A nanobody against a CHRD domain

The site on this CHRD domain-containing protein from an Alphaproteobacteria bacterium poses a mixed chemical problem. Its strands present histidines beside small side chains, while its loops offer glycines, amides and scattered hydrophobic groups. A binder has to cover the nonpolar patches and still find hydrogen-bond partners for the polar atoms it buries.

The target sequence is MRQTALALGILACGLASGCMPMQMGSVNLGGTLNGASEVPPTRSVGTGSASAVLTSQIRTLTYTVQYSGLTGPATAAHFHCPADPGANAGVAVPINGNLASPIQGSATLGDSQIQDFLNNKCYVNIHTQAYPGGEIRGQMMRMQ

The starting nanobody, 112 residues long, is EVQLVESGGGLVQAGGSLRLSCVASGIDISNNELAWYRQPPGNERDWVATISGSDTRYADSVKGRFTVSRDNAKNTLYLQMNSLEPEDTATYYCWDYNSEIWGQGTLVTVSS

Predicted structure:
């Protein structure tokens, strides 16, 4: 029951390969959207949740955003980077297509955007007619 | 220094057409997400249309009648308004989601 061959193979693979597939960049991100997180805060009763998978080797962010209780239909949605909670940033990744919940899509990212997501410096928000600057917002945080 | 300036508004009869322009200066809007809003007299601003790249979205009240477009070489956003109705009477504003800047507005009056 000793791992002599497997341990040697693992050690050699780990030392010899240099590019571990484990670091292939499947990083899970999630966030909770609400009006209090907007800057400036909104009194919206809307809520949402976002999940995303960032696969750095192929520079791809795949995402789902669910929401309910907005003051009206979503007019725009974006990932904004870089910003901590309480600060604003410009549009880093527009969310195109159908903005009805659930929003599903993918985007190809540049190097700075990948780093911003990995450093928890990105937020997602949803804009509506009543809130052109954004109604609900959530920071995208690395999970596990 | 950074401005969005709308033009093309005016008085038009119901059923008519107008084309609005929003010219940006001091900022390059060719990669920005942009929108048209309108404010009817005595009312709040209503969303009209959004453009992001080639993706467009419209308020239900204007679908099929209005078309948003842009000319990146001229740093200009357009709104083509067809089959105008008196309910379309408003001051029309452009909005840049990236810079969060409003234009100054152009008045459209649709007479019955």
């Amino acid at each position: 029951m000793r791992q002599t061959a497997l341990a040697l193979g693992i050690l050699a693979c780990g030392l010899a390969s240099g590019c571990m597939p484990m670091q292939m960049g499947s990083v899970n991100l999630g966030g909770t959207l609400n009006g209090a997180s907007e800057v400036p805060p909104t009194r919206s009763v809307g809520t949402g949740s976002a999940s995303a998978v960032l696969t750095s080797q192929i520079r791809t962010l795949t995402y789902t955003v669910q929401y309910s209780g907005l003051t009206g239909p979503a007019t725009a949605a974006h990932f904004h980077c870089p910003a901590d909670p309480g600060a604003n940033a410009g549009v880093a990744v527009p969310i195109n297509g159908n903005l009805a919940s659930p929003i599903q899509g993918s985007a190809t990212l540049g190097d700075s955007q990948i780093q911003d997501f990995l450093n928890n410096k990105c937020y997602v928000n949803i804009h509506t007619q009543a809130y052109p600057g954004g109604e609900i917002r959530g920071q995208m945080m690395r999970m596990q | 220094e950074v401005q969005l300036v709308e033009s093309g508004g005016g008085l038009v009869q119901a059923g008519g057409s107008l084309r609005l322009s929003c010219v940006a200066s001091g900022i390059d809007i060719s990669n920005n997400e942009l929108a048209w809003y309108r404010q009817p007299p005595g009312n709040e601003r209503d969303w009209v249309a959004t453009i992001s790249g080639s993706d467009t979205r419209y308020a239900d009240s204007v679908k099929g009648r209005f078309t948003v477009s842009r000319d990146n070489a001229k740093n200009t956003l357009y709104l083509q308004m067809n089959s105008l109705e008196p309910e379309d009477t408003a001051t029309y504003y452009c909005w840049d989601y990236n810079s969060e800047i409003w234009g100054q507005g152009t008045l459209v009056t649709v007479s019955s």

Both chains are numbered sequentially, with no antibody numbering scheme. All structures and binding effects here are computed rather than measured, so they may be mistaken. Every substitution is in the nanobody, and each variant is made from and compared with the reference, the best design up to that point.

1. Can R57K with N98D be regarded as beneficial for engagement of the target? No, the pair is predicted to be detrimental. In CDR2, R57 hydrogen-bonds to the backbone of target T75 and rests against target L99, and lysine keeps only the L99 contact. In CDR3, D98 still touches target V91 and adds a hydrogen bond to its backbone. That gain apparently fails to cover the cost at position 57.

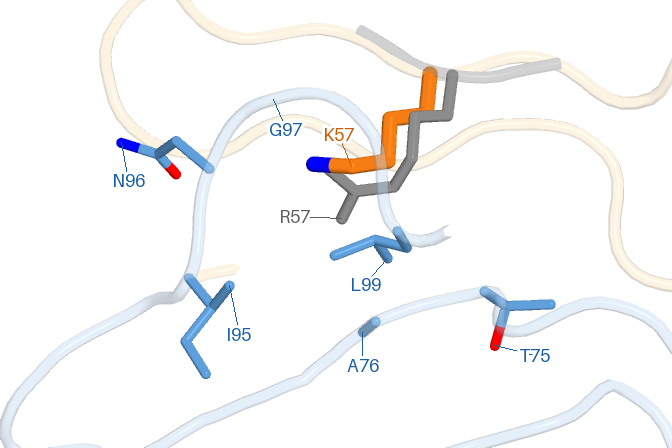
R57K near target T75 and L99, with the old side chain gray, the new one orange and target residues blue. These views use one predicted model apiece and draw its polar contacts as dashes; the text follows the consensus of the predictions, so the two can differ.

2. Does R57K alone damage binding? It does, and predicted binding suffers badly. The variant cannot be placed reliably on the target, which suggests that N98D softens the loss in variant 1. Lysine preserves the charge, so arginine probably contributes through its flat guanidinium group, which can donate hydrogen bonds in several directions.

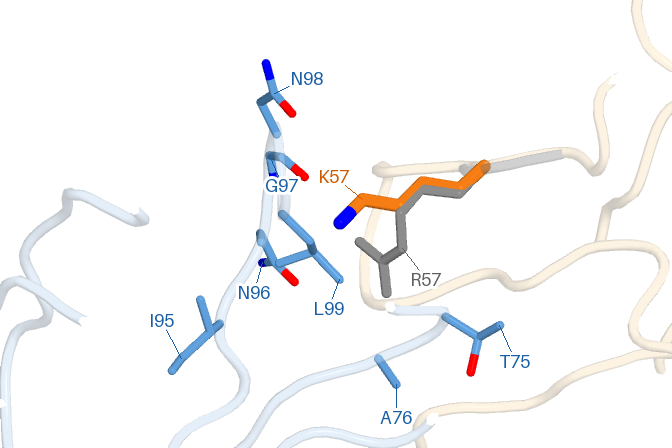
R57K laid onto the earlier design's pose, near target T75, G97 and L99.

3. How would D55S with Y97D change engagement? The pair is predicted to weaken it sharply, leaving no dependable model of the complex. In the reference, CDR2's D55 touches target N96 and bonds to the backbone of target G97. CDR3's Y97 lies against target A76, H78 and H127 and bonds to target T75. Swapping that broad ring for a small charged group is the likelier problem, though the two effects are not separated.

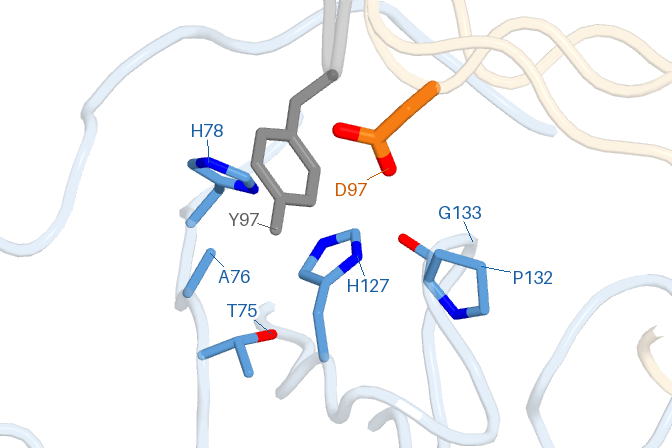
Y97D near target T75, A76, H78 and H127.

4. Is N98S beneficial for engagement? Yes, the prediction improves. Asparagine only leans on target V91, whereas serine hydrogen-bonds to the V91 backbone and touches target G90. A short side chain with a hydroxyl seems well suited to approaching this loop, where glycine leaves the main chain accessible. The reference now carries S98.

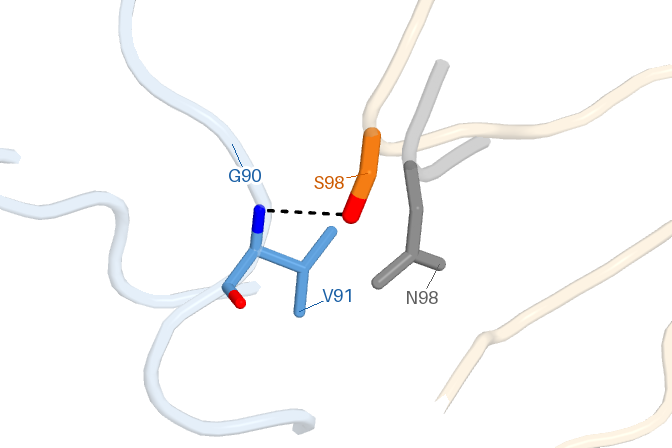
N98S beside target G90 and V91.

5. Do S52D and Y97H together damage binding? They do, with a large predicted loss and no trustworthy binding position. S52 in CDR2 normally hydrogen-bonds to target N96, and aspartate brings a charge to that spot. Histidine keeps a ring at position 97, but a smaller, more polar one to set against target A76, H78 and H127. Either change could be responsible.

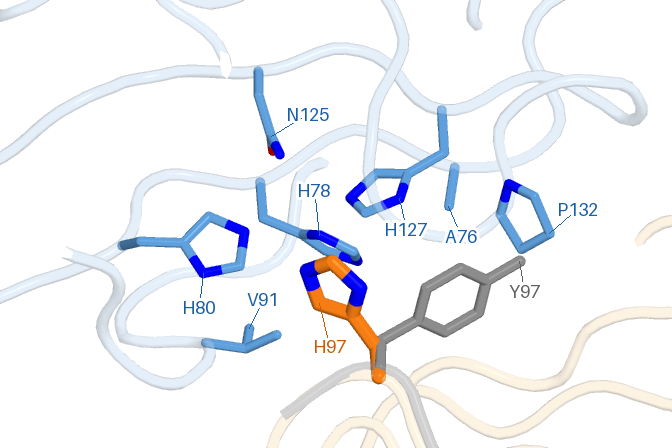
Y97H laid onto the earlier design's pose, near target A76, H78 and H127.

6. How would S98V change engagement? It is expected to weaken it greatly. Valine touches target V91 but has no hydroxyl to bond with its backbone, and the contact with target G90 disappears. Framework residue Y37 also loses touch with target P132, hinting that a branched, nonpolar group here disturbs how the whole nanobody sits.

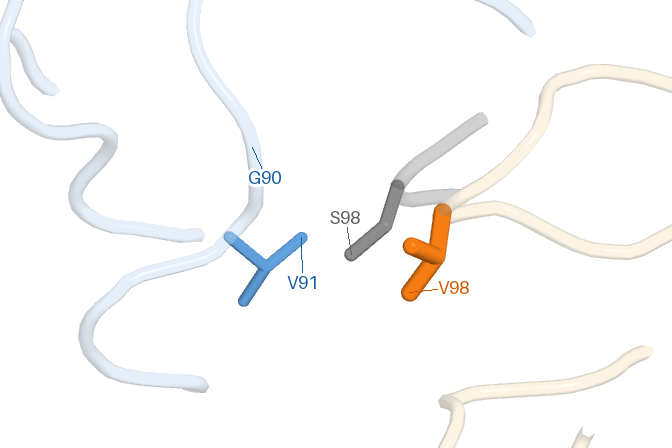
S98V beside target G90 and V91.

7. Can S52N with Y97D be counted as beneficial? No, the combination is predicted to be highly detrimental, and its placement on the target is uncertain. Asparagine could in principle replace serine's hydrogen bond to target N96, but aspartate cannot cover the target histidines as tyrosine does. Y97D is shared with variant 3, which casts suspicion on it without clearing S52N.

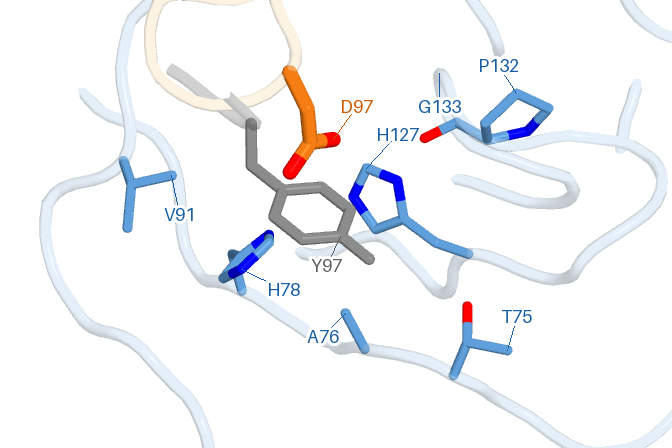
Y97D among target A76, H78, V91 and H127.

8. Does Y97L damage binding? It does, severely according to the prediction, and no convincing complex emerges. This variant isolates position 97. Leucine is hydrophobic but branched and shorter than tyrosine, so greasiness alone seems insufficient. The surface formed by target A76, H78 and H127 probably suits a flat ring.

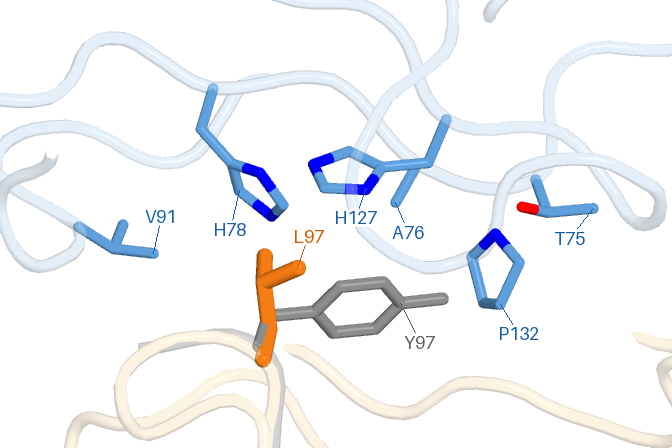
Y97L near target A76, H78 and H127.

9. How would Y97Q change engagement? Modelled engagement falls steeply, again without a reliable binding position. Glutamine offers an amide that could hydrogen-bond to the target histidines, but it is flexible and has much less surface to lay against them. Polarity appears no better than hydrophobicity as a stand-in for tyrosine's shape.

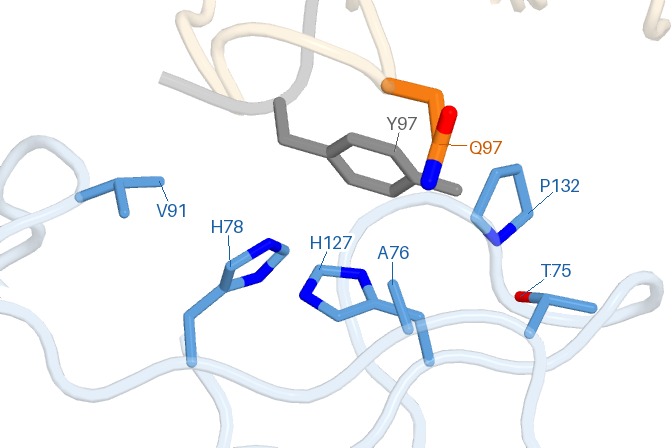
Y97Q near target A76, H78 and H127.

10. Is R57Q beneficial? No, it is predicted to be strongly detrimental. Glutamine stays against target L99 and trades the hydrogen bond to the target T75 backbone for one to the target G97 backbone. That modest exchange does not explain so large a loss. Taken with R57K, it suggests that arginine's combination of reach, charge and hydrogen-bond donors is hard to replace.

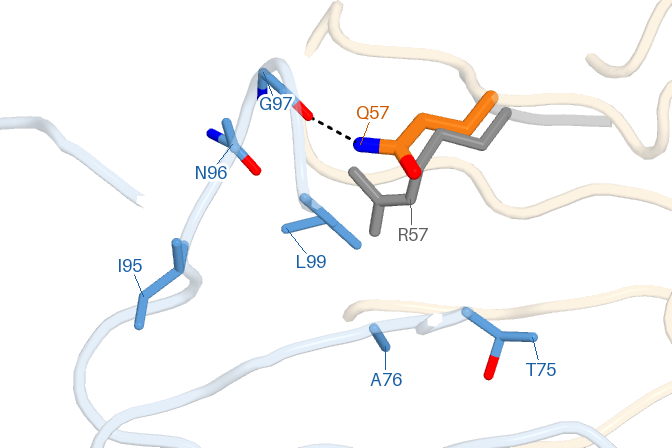
R57Q near target T75, G97 and L99.

11. Does S52R with S98G damage binding? It does, and the predicted damage is heavy enough to leave the complex unresolved. Arginine puts a long, charged chain where serine bonds to target N96, while glycine removes the hydroxyl that reaches the target V91 backbone. Crowding at one position and lost contact at the other are both plausible causes.

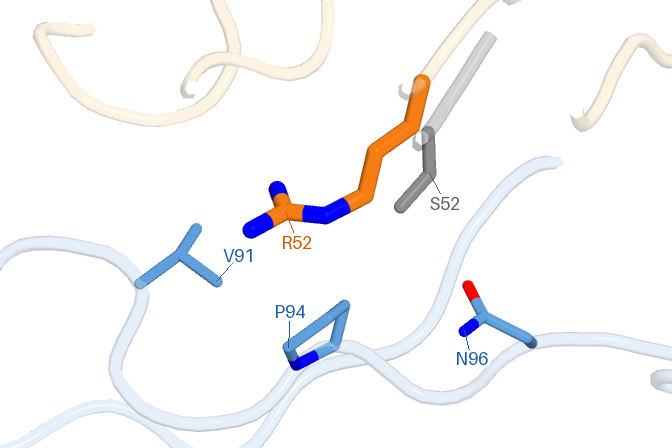
S52R near target V91, P94 and N96.

12. How would D55P with S98T change engagement? The pair weakens predicted engagement considerably. Proline gives up aspartate's hold on target N96 and G97, only grazing G97. Threonine retains a hydroxyl yet scarcely reaches target G90 and V91. Nanobody R57 gains a bond to the G97 backbone, but Y37 comes away from target P132, as it does with S98V. That echo suggests branching at position 98 is awkward, although proline may also distort CDR2.

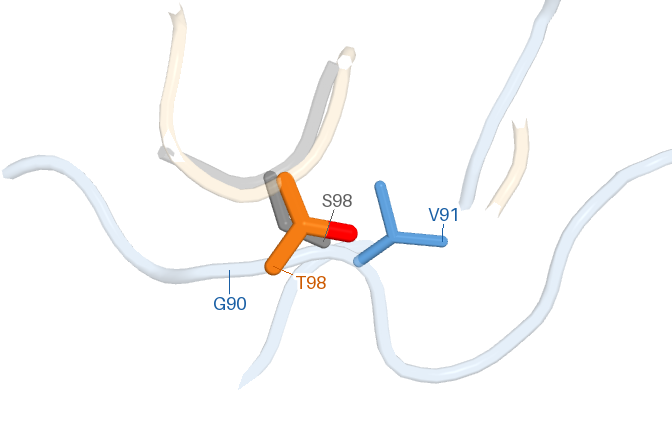
S98T beside target G90 and V91.

13. Can T50S with D55S be regarded as beneficial? Yes, the pair is predicted to help. In CDR2, S50 loses threonine's hydrogen bond to the target T75 backbone and makes only faint contact there. S55 stays against target N96 but drops the bond to the target G97 backbone, which nanobody R57 picks up. The smaller side chains may let the arginine settle better, though variant 12 shows that this bond is no guarantee. Neither substitution can take sole credit, and both join S98 in the reference.

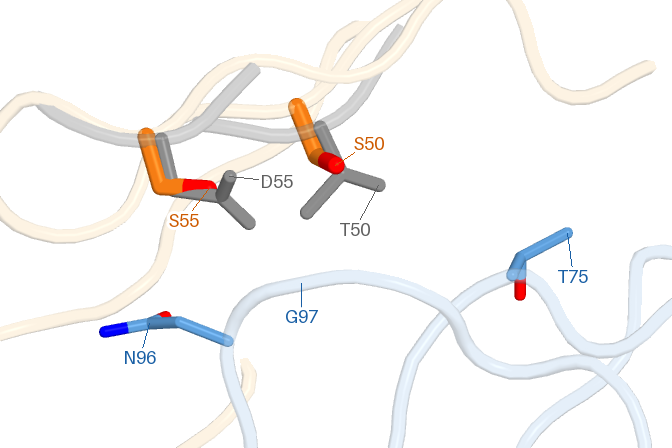
D55S and T50S near target T75, N96 and G97.

14. Does Y97W damage binding? It does, and the computed loss is large, with no credible placement of the nanobody. Tryptophan is flat and aromatic, but wider than tyrosine and without its hydroxyl. The space beside target A76, H78 and H127 therefore seems to call for a particular size and shape of ring.

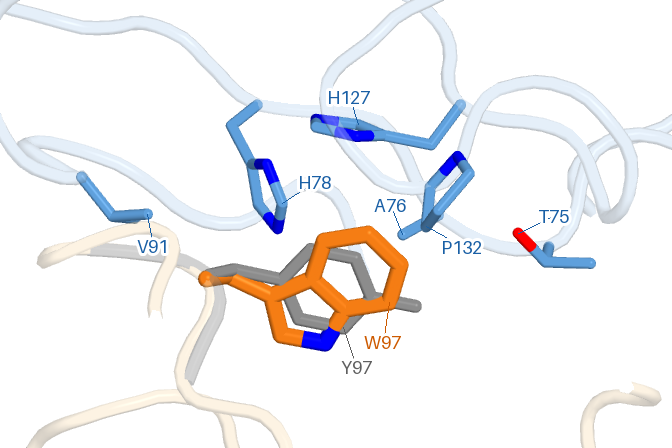
Y97W near target A76, H78 and H127.

15. How would Y97N with S98R change engagement? It is predicted to become far weaker, and the binding position is left in doubt. Asparagine takes the ring away from the target histidines, while arginine puts a bulky charged group where serine fits against target G90 and V91. Other results at position 97 suggest Y97N could be enough, so little can be concluded about S98R.

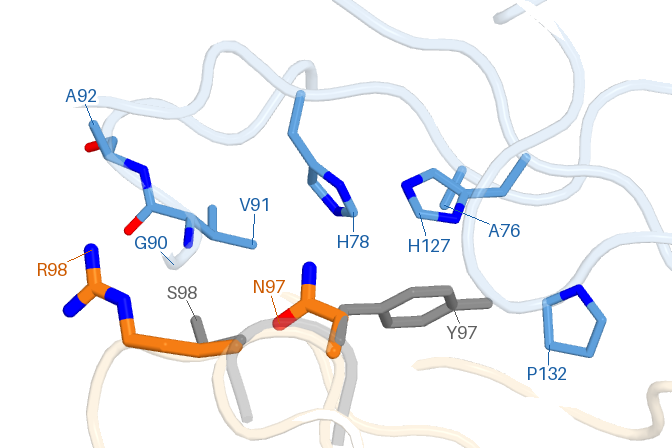
Y97N and S98R laid onto the earlier design's pose, near target H78, G90, V91 and H127.

16. Is S50H with S52Q beneficial? No, the prediction is much poorer and yields no dependable complex. S50 hardly reaches target T75, which might seem to invite a larger residue, and glutamine could in theory preserve the bond from S52 to target N96. Enlarging both may instead crowd this face of CDR2, though the blame cannot be divided.

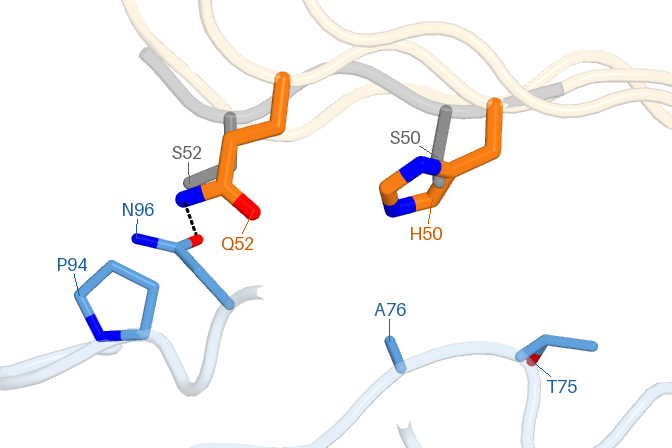
S52Q and S50H near target T75, P94 and N96.

17. Does S55D with S98D damage binding? It does; predicted binding suffers. Restoring D55 recovers its bond to the target G97 backbone and keeps the contact with target N96. D98 touches target V91 but loses serine's backbone bond and its contact with target G90. Aspartate makes that bond in variant 1, so its fit seems to depend on the surroundings. Both substitutions also add negative charge, which may be costly to bury.

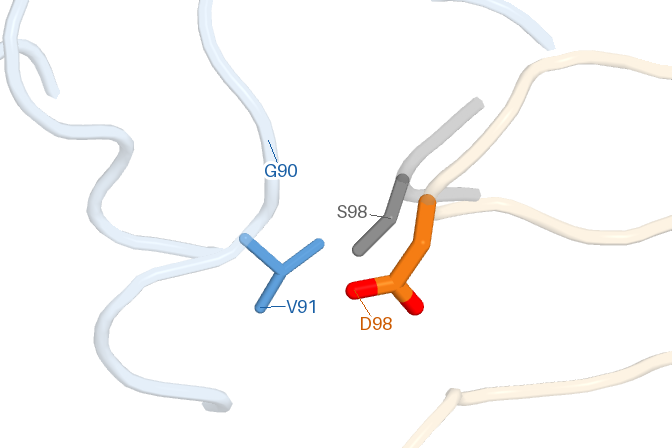
S98D beside target G90 and V91.

18. How would S52T change engagement? It weakens modelled engagement. Threonine touches target P94 but loses the hydrogen bond to target N96, despite still having a hydroxyl. Nanobody S55 also parts from N96, and S98 from target G90. The extra methyl group seems to shift the fit enough to affect both CDR2 and CDR3.

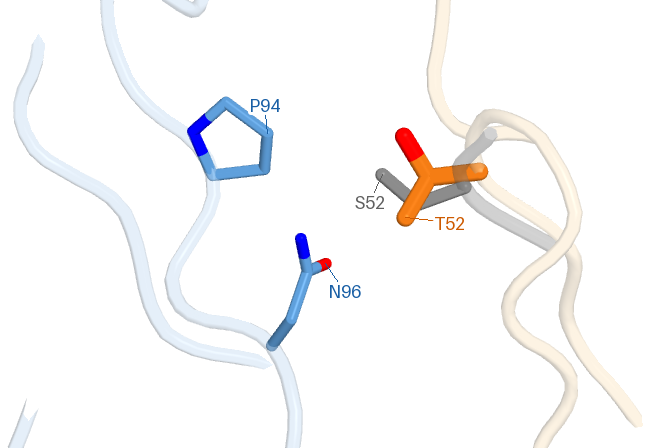
S52T near target P94 and N96.

The best design overall is variant 13, which carries T50S, D55S and N98S. It is predicted to bind far better than the starting nanobody, and its interface is modelled with confidence.

Its sequence is EVQLVESGGGLVQAGGSLRLSCVASGIDISNNELAWYRQPPGNERDWVASISGSSTRYADSVKGRFTVSRDNAKNTLYLQMNSLEPEDTATYYCWDYSSEIWGQGTLVTVSS

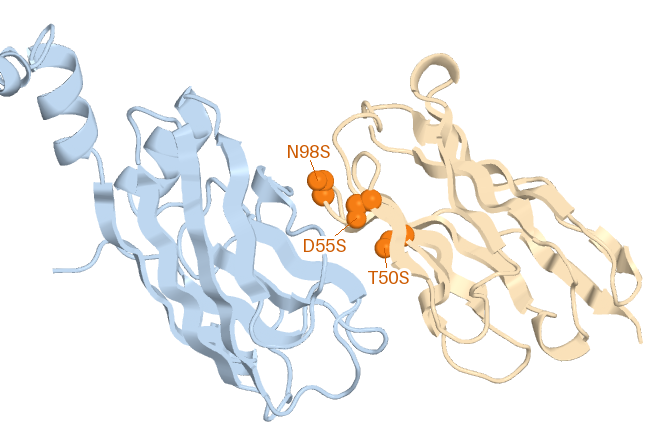
The final complex, with the target pale blue, the nanobody pale orange and the side chains that differ from the start as orange spheres.

What does this target want from a binder? The predictions favor tyrosine at nanobody position 97, lying against target A76, H78 and H127. They also favor arginine at 57, which in the final design rests on target L99 and hydrogen-bonds to the backbones of target I95 and G97. Around these, they favor small, neutral, polar side chains: S52 bonding to target N96, S98 fitting against target G90 and the V91 backbone, and S50 with S55, supported only as a pair.

The rest of the modelled interface is never varied, so its preferences are untested. Nanobody E33 bonds to target H78, D46 and W47 hold target Q129, W47 also touches target T75, and Y37, W95 and W102 gather around target P132.

The predictions argue against replacing Y97 or R57, even with chemically similar residues, and against branching or extra bulk at 52 and 98. They also discourage judging a substitution by its own hydrogen bonds alone, since the favored CDR2 serines give up such bonds while the design as a whole improves.